User: The target is a DUF1573 domain-containing protein: MKNLIVVMFVGLMTFSVNAQEKVAKIEFKETTIDYGTIEKGANGIRTFEFTNTGDAPLIISKASSTCGCTVPKKPKDPIMPGKTGEIEVKYDTKRVMPIRKTITVLSNADTPSVALKIKGEVIDPSKTSVLNAKKKSVMEQ
The starting binder is a nanobody, numbered sequentially along its chain: EVQLVESGGGVVQPGGSLRLSCVASRINSPPEYMAWYRQTPGNQRDWLATISLSGNAWYADSVKGRFTVSRDNAKNTVYLQMNSLRPEDTALYYCRDEVEGYWGQGTLVTVSS

The predicted pose of the binder on its target:
């Protein structure tokens, strides 16, 4: 009995070396999406695709940004080993300004916190056209 | 600090059954996802089952149909019902909080005739 317990204890010691390899792993296809230059009201939805490259189910526990202008949507269910998932991001394109936002994704992966970036700009040609027309009129006088 | 304590392990004959428990203490709210893993001597820790707060469950192919995960959120307890046990199920069994990454200490299951 004592020798049987010692054998199991030795097996437990080898386990602590192996525990590092049995985790979920998250690998994004890309971590930055550039909207480019888009007009006010354009489609603000973009998708970050990832793969669970690990050996355990991947659980996305949170996807968040600091701004209500950027609304992420995460999978509800675990992503099984070898399978893909996505973080959908909806940017409020009624905001006429540069796009520079970070989405934080938390998970049970070996990289438990991943920063996703969106960049670009939203323009309003109607306002720019009015300002240019007014400026031209003043200069012709 | 969150603590996870497994219990219910022991020695059982092939074909037998055991029910493991995992009690979480010092928590603010029940974890959204809890899981069971096991480790055999000389091998990596293997995922077995995951259960959501609402009771949805996922299983590794190796235990599907034999093992059932359940939870009692009022007691902050997760269970693993193990039926039709085989010698290859002999392992140290761990529960894990899959949201915060906490592990229990493990409970030993020995399946031997």
């Amino acid at each position: 009995m004592k020798n049987l317990i010692v054998v199991m204890f030795v097996g437990l010691m080898t386990f602590s070396v192996n525990a590092q390899e049995k985790v979920a792993k998250i690998e994004f296809k890309e971590t930055t999406i550039d909207y480019g230059t888009i007009e006010k009201g354009a489609n603000g939805i973009r998708t970050f695709e990832f793969t669970n490259t690990g050996d355990a189910p991947l659980i996305i526990s949170k996807a968040s940004s600091t701004c209500g202008c950027t609304v992420p949507k995460k999978p509800k269910d675990p992503i099984m080993p070898g399978k893909t998932g996505e973080i959908e991001v909806k940017y409020d394109t009624k905001r006429v300004m540069p796009i520079r936002k970070t989405i934080t994704v938390l998970s049970n992966a070996d990289t438990p916190s991943v920063a996703l970036k969106i960049k670009g700009e939203v323009i309003d040609p109607s306002k720019t056209s009015v300002l240019n027309a007014k400026k031209k009129s003043v200069m012709e006088q | 600090e969150v603590q996870l304590v497994e219990s219910g392990g022991g020695v059982v004959q092939p074909g037998g059954s055991l029910r493991l428990s995992c009690v979480a203490s010092r928590i603010n709210s029940p974890p959204e996802y809890m899981a069971w893993y096991r480790q055999t001597p000389g091998n990596q820790r293997d995922w077995l089952a995951t259960i959501s707060l609402s009771g949805n469950a996922w299983y590794a192919d190796s235990v599907k149909g034999r093992f059932t995960v359940s939870r009692d959120n009022a007691k902050n307890t997760v269970y693993l019902q193990m039926n039709s046990l085989r010698p290859e199920d002999t392992a140290l069994y761990y529960c894990r909080d899959e949201v915060e990454g906490y592990w229990g200490q493990g409970t030993l299951v020995t399946v031997s005739s």

Reply: All structures and outcomes here come from computer predictions, not laboratory measurements.

User: Is the binder worse after N to T at position 28 than it is at the start?

Reply: No, it is predicted to bind better, and this variant becomes the current lead. Neither N nor T at this CDR1 position makes steady contact with the target, so any effect is probably indirect. The pose shifts: the binder's W47 gains a backbone hydrogen bond with target K22 but leaves target M80, and the binder's E98 packs against target N108.

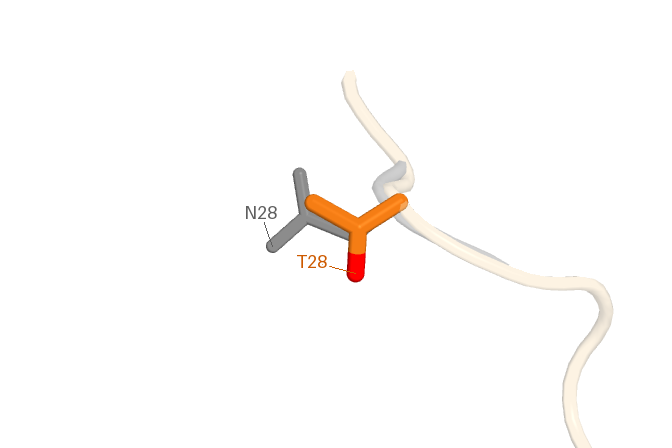
N to T at position 28, with no target residue near enough to draw; close-ups show old side chains in gray, new ones in orange and target residues in blue. These views use one predicted model apiece and draw its polar contacts as dashes; some don't hold up in repeat predictions, and the text doesn't count them.

User: Does T to K at position 50 leave binding unchanged?

Reply: No, predicted binding drops sharply. The binder's T50, in CDR2, only grazes target P57 and I59, and with K the complex has no reliable pose. A long, charged side chain probably fits poorly beside these nonpolar residues. The current lead keeps T50.

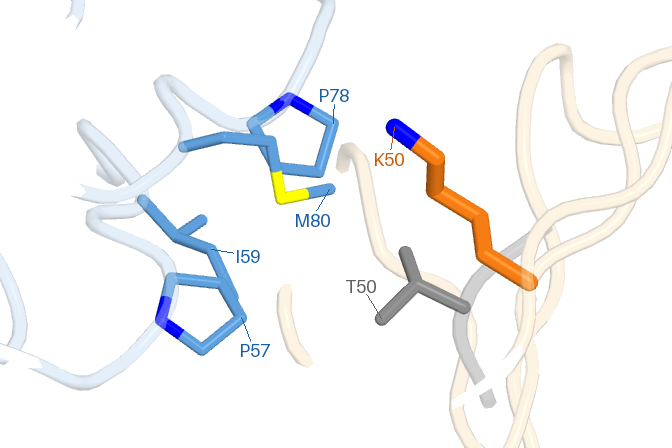
T to K at position 50, with target P57, I59, P78 and M80.

User: What follows from Y to W at position 33?

Reply: Improvement, as predicted, and W33 joins T28 in the current lead. The binder's Y33, in CDR1, packs against target I59 and P78 and hydrogen bonds to the backbone of target K76. W gives up that bond but keeps the packing, so its broader ring may be worth more on this nonpolar patch than the hydroxyl is. The pose also shifts, bringing the binder's R45 against target E21 and its W47 back to target M80, at the cost of hydrogen bonds to target K22 and S61.

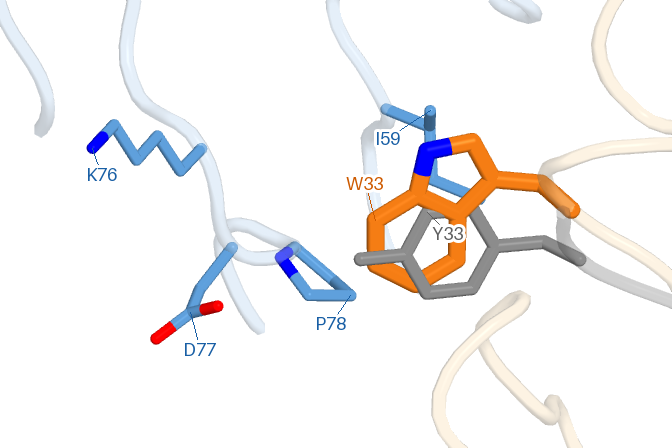
Y to W at position 33, with target I59, K76, D77 and P78.

User: What does V to L at position 99 do to binding?

Reply: It impairs predicted binding, so V99 stays. In CDR3, the binder's V99 rests against target S61. L keeps that contact and reaches target I59 too, while the pose shifts. The added contact does not explain the decline, though the longer side chain may nudge the binder out of a better fit.

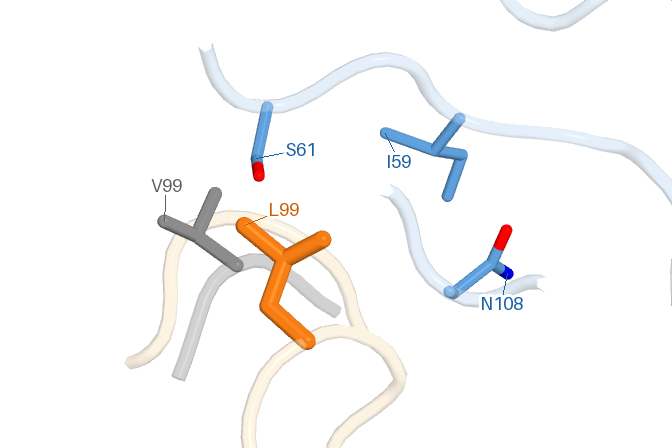
V to L at position 99, with target I59, S61 and N108.

User: Does W to I at position 33 lose or gain affinity relative to the current lead?

Reply: It loses a great deal of predicted affinity. The binder's W33 lies against target I59 and P78, whereas I yields no dependable pose. Being hydrophobic is apparently not enough here, and a small branched side chain probably cannot cover the patch as a flat ring does. W33 remains.

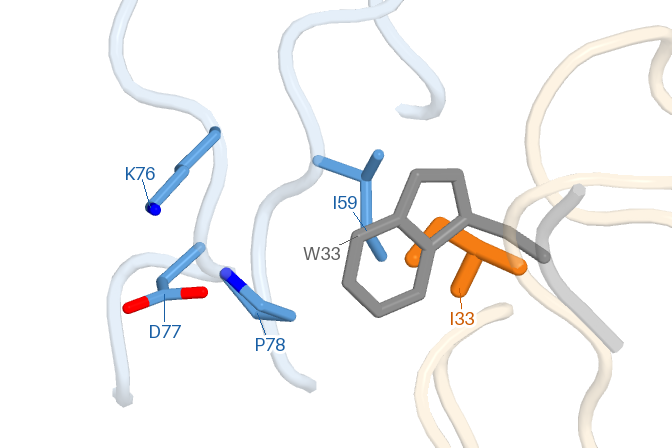
W to I at position 33, with target I59, K76, D77 and P78.

User: What would you anticipate from V to W at position 99?

Reply: A steep predicted decline, which leaves V99 in place. The binder's V99 packs on target S61, but with W the prediction cannot settle on a complex. Since L also hurts, and the bulkier W hurts more, space beside S61 seems limited.

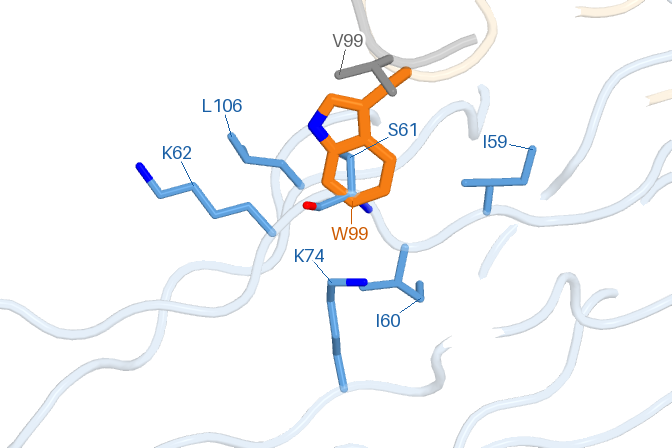
V to W at position 99, overlaid on the earlier pose, with target I59, I60, S61, K62, K74 and L106.

User: With W33 now present, is the binder worse after T to K at position 50 than the current lead?

Reply: Yes, it is predicted to bind far worse. The binder's T50 still just brushes target P57 and I59, and K again leaves the pose unresolved. The same result with either Y33 or W33 suggests that the site itself resists K's length or charge. T50 is retained.

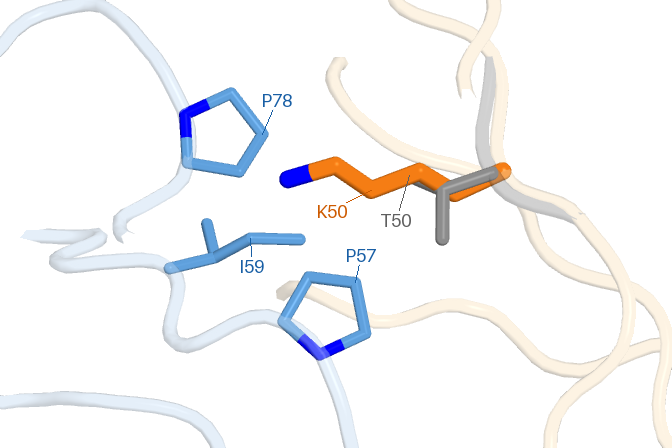
T to K at position 50, overlaid on the earlier pose, with target P57, I59 and P78.

User: Does binding stay the same with E to W at position 98?

Reply: No, computed binding falls a long way, and E98 stays. This CDR3 residue of the binder packs against target I59, and in the starting design it also hydrogen bonds to target N108. W gives no trustworthy pose. A rigid, bulky ring may not fit where a flexible side chain can lie along I59 and offer a polar tip.

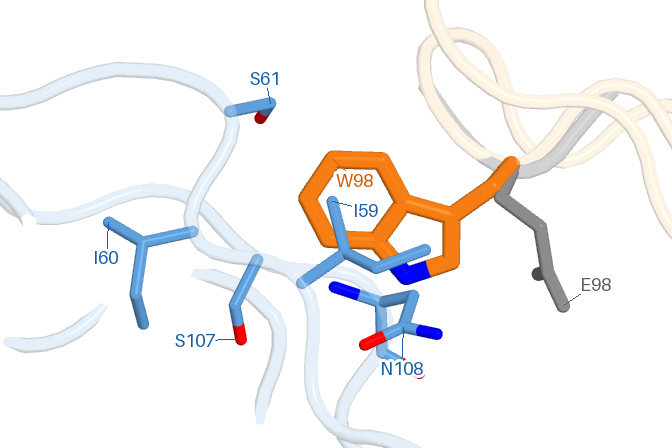
E to W at position 98, overlaid on the earlier pose, with target I59, I60, S61, S107 and N108.

User: How would you sum up W to N at position 58?

Reply: Decline, and the predicted drop is large. The binder's W58, in CDR2, spreads across target D77, P78 and M80. With N, no convincing pose emerges. Aromatic rings pack well against proline and methionine, and a short amide probably cannot replace that surface. The current lead keeps W58.

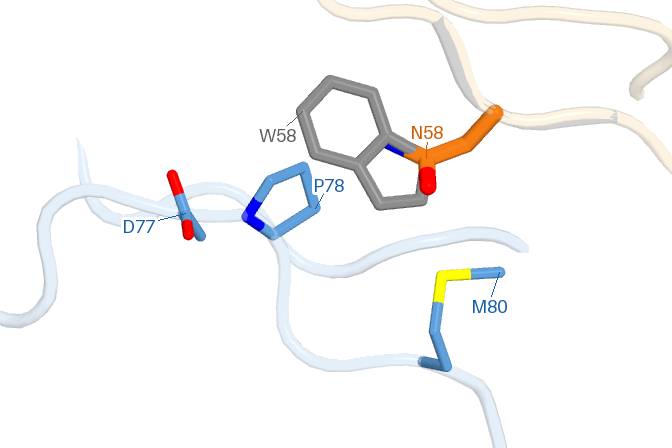
W to N at position 58, overlaid on the earlier pose, with target D77, P78 and M80.

User: Explain what W to Q at position 58 does to binding.

Reply: It severely impairs predicted binding, so this mutation is dropped. Q still touches target M80 but loses the packing that W has on target D77 and P78. As the pose shifts, the binder's R45 leaves target E21 and its V99 leaves target S61. Both amides fare badly, which suggests that this loop of the target needs a broad side chain against it.

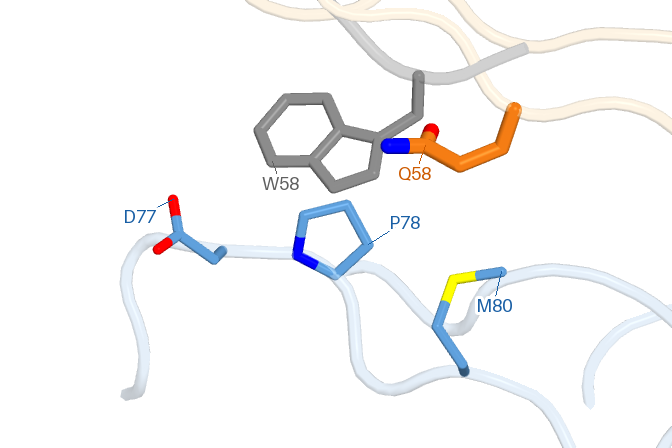
W to Q at position 58, with target D77, P78 and M80.

User: Is affinity lost or gained with W to F at position 33?

Reply: Predicted affinity is lost, though less than with I, and W33 stays. F packs on target I59 and P78 just as W does. Elsewhere, the binder's Q44 gains contact with target K22 and its V99 loses target S61. With W ahead of both Y and F, and I far behind, the likely preference is for an aromatic ring, ideally a large one.

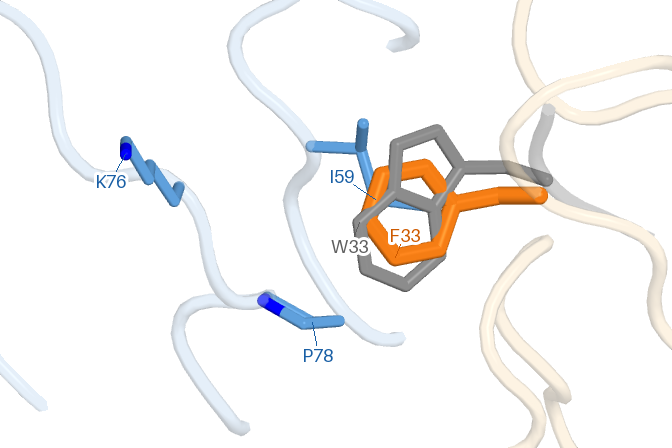
W to F at position 33, with the old binder overlaid on the new pose and target I59, K76 and P78 drawn.

User: What outcome would you expect from R to V at position 96?

Reply: A large decline in modelled binding, so R96 is kept. The binder's R96, in CDR3, only skims target N108. V makes no steady contact, and the binder adopts a different pose. Losing so light a contact hardly explains the result; R may instead help hold the binder's own loop in shape.

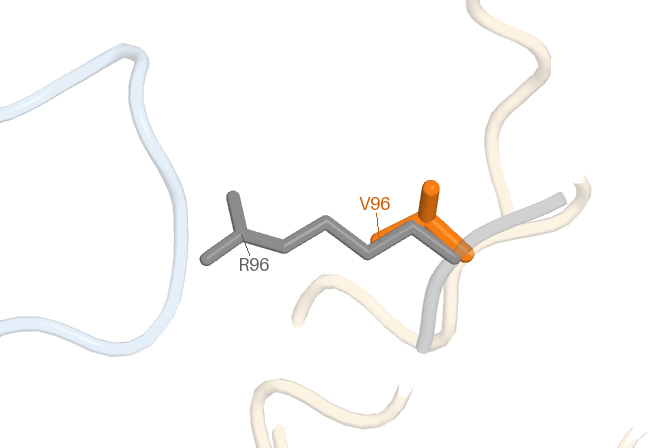
R to V at position 96, with the old binder overlaid on the new pose and no target residue near enough to draw.

User: Is the binder worse than the current lead after G to L at position 101?

Reply: No, it is predicted to bind better, and L101 joins T28 and W33 in the current lead. The binder's G101, in CDR3, has no side chain and no steady target contact. L packs against target N108 and P112, and the pose shifts so that the binder's Q44 meets target K22. The nonpolar side chain plausibly helps by covering surface that G leaves unused, including the proline ring.

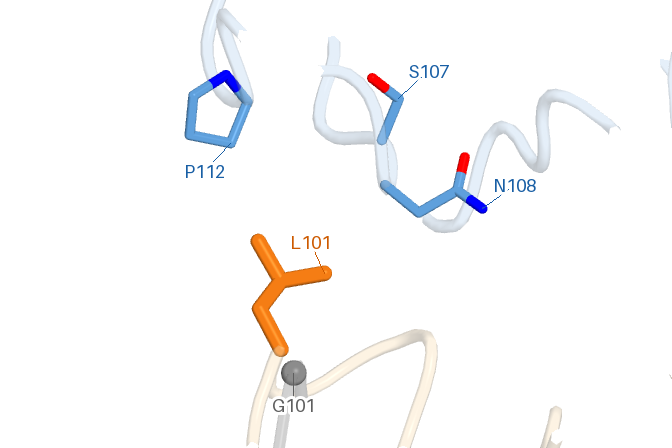
G to L at position 101, with target S107, N108 and P112.

User: Does R to M at position 96 leave binding as it is?

Reply: No, predicted binding goes down greatly, and R96 stays. In the current lead, R96 lightly touches target V23 and N108, while M holds neither steadily. The pose shifts, breaking the backbone hydrogen bond between the binder's R45 and target K22 and pulling its L101 off target P112. M is long like R, so length alone seems insufficient.

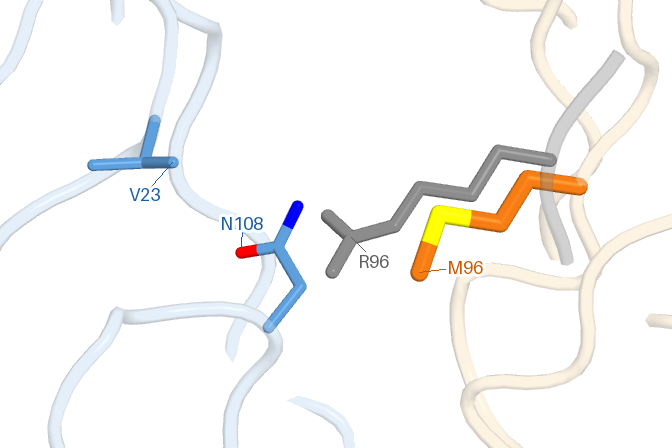
R to M at position 96, with target V23 and N108.

User: What is the consequence of R to Q at position 96?

Reply: Decline, according to the prediction, though milder than with V or M. Q lacks R's light contacts with target V23 and N108, and the pose shifts. The binder's E98 gains a hydrogen bond to target N108 and its W58 packs on target M80, but R45 loses target E21 and K22, and W47 loses target A56. Polarity may replace part of what R provides, with its charged tip perhaps supplying the rest. R96 is retained.

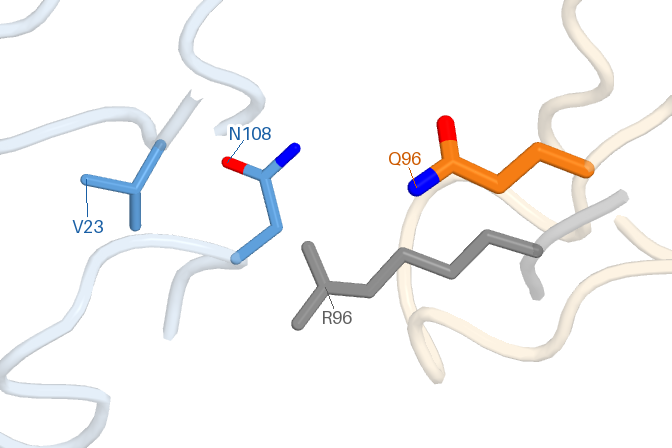
R to Q at position 96, with target V23 and N108.

User: Which design is best overall, and what does this target want from a binder?

Reply: The best carries N to T at position 28, Y to W at position 33 and G to L at position 101. It is predicted to bind far better than the starting design, with a confidently modelled interface.

Its sequence is: EVQLVESGGGVVQPGGSLRLSCVASRITSPPEWMAWYRQTPGNQRDWLATISLSGNAWYADSVKGRFTVSRDNAKNTVYLQMNSLRPEDTALYYCRDEVELYWGQGTLVTVSS

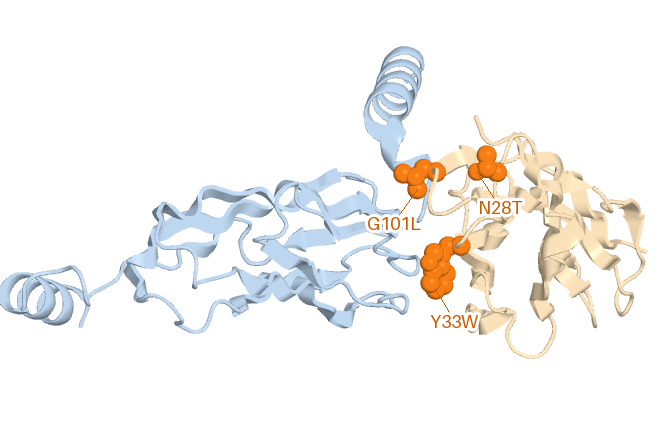
The whole final complex, with the target in pale blue, the binder in pale orange and side chains that differ from the start as orange spheres.

The predictions favor large aromatic side chains around target P78, with the binder's W33 also covering target I59 and its W58 reaching target D77. In CDR3, they favor a flexible, polar E98 against target I59 and N108, a compact V99 at target S61, and a nonpolar L101 on target N108 and P112.

The binder's framework shares the interface, although no round tests it. Y37 and W47 pack on target A56, with W47 extending to P57 and M80. Q44, R45 and D46 run along target A19 to K22, where R45 forms a salt bridge with E21 and D46 forms one with K22.

The predictions also favor T28 and R96, despite their having little or no target contact. They weigh against smaller side chains at binder positions 33 and 58, extra bulk at 98 and 99, K at 50, and uncharged replacements for R96.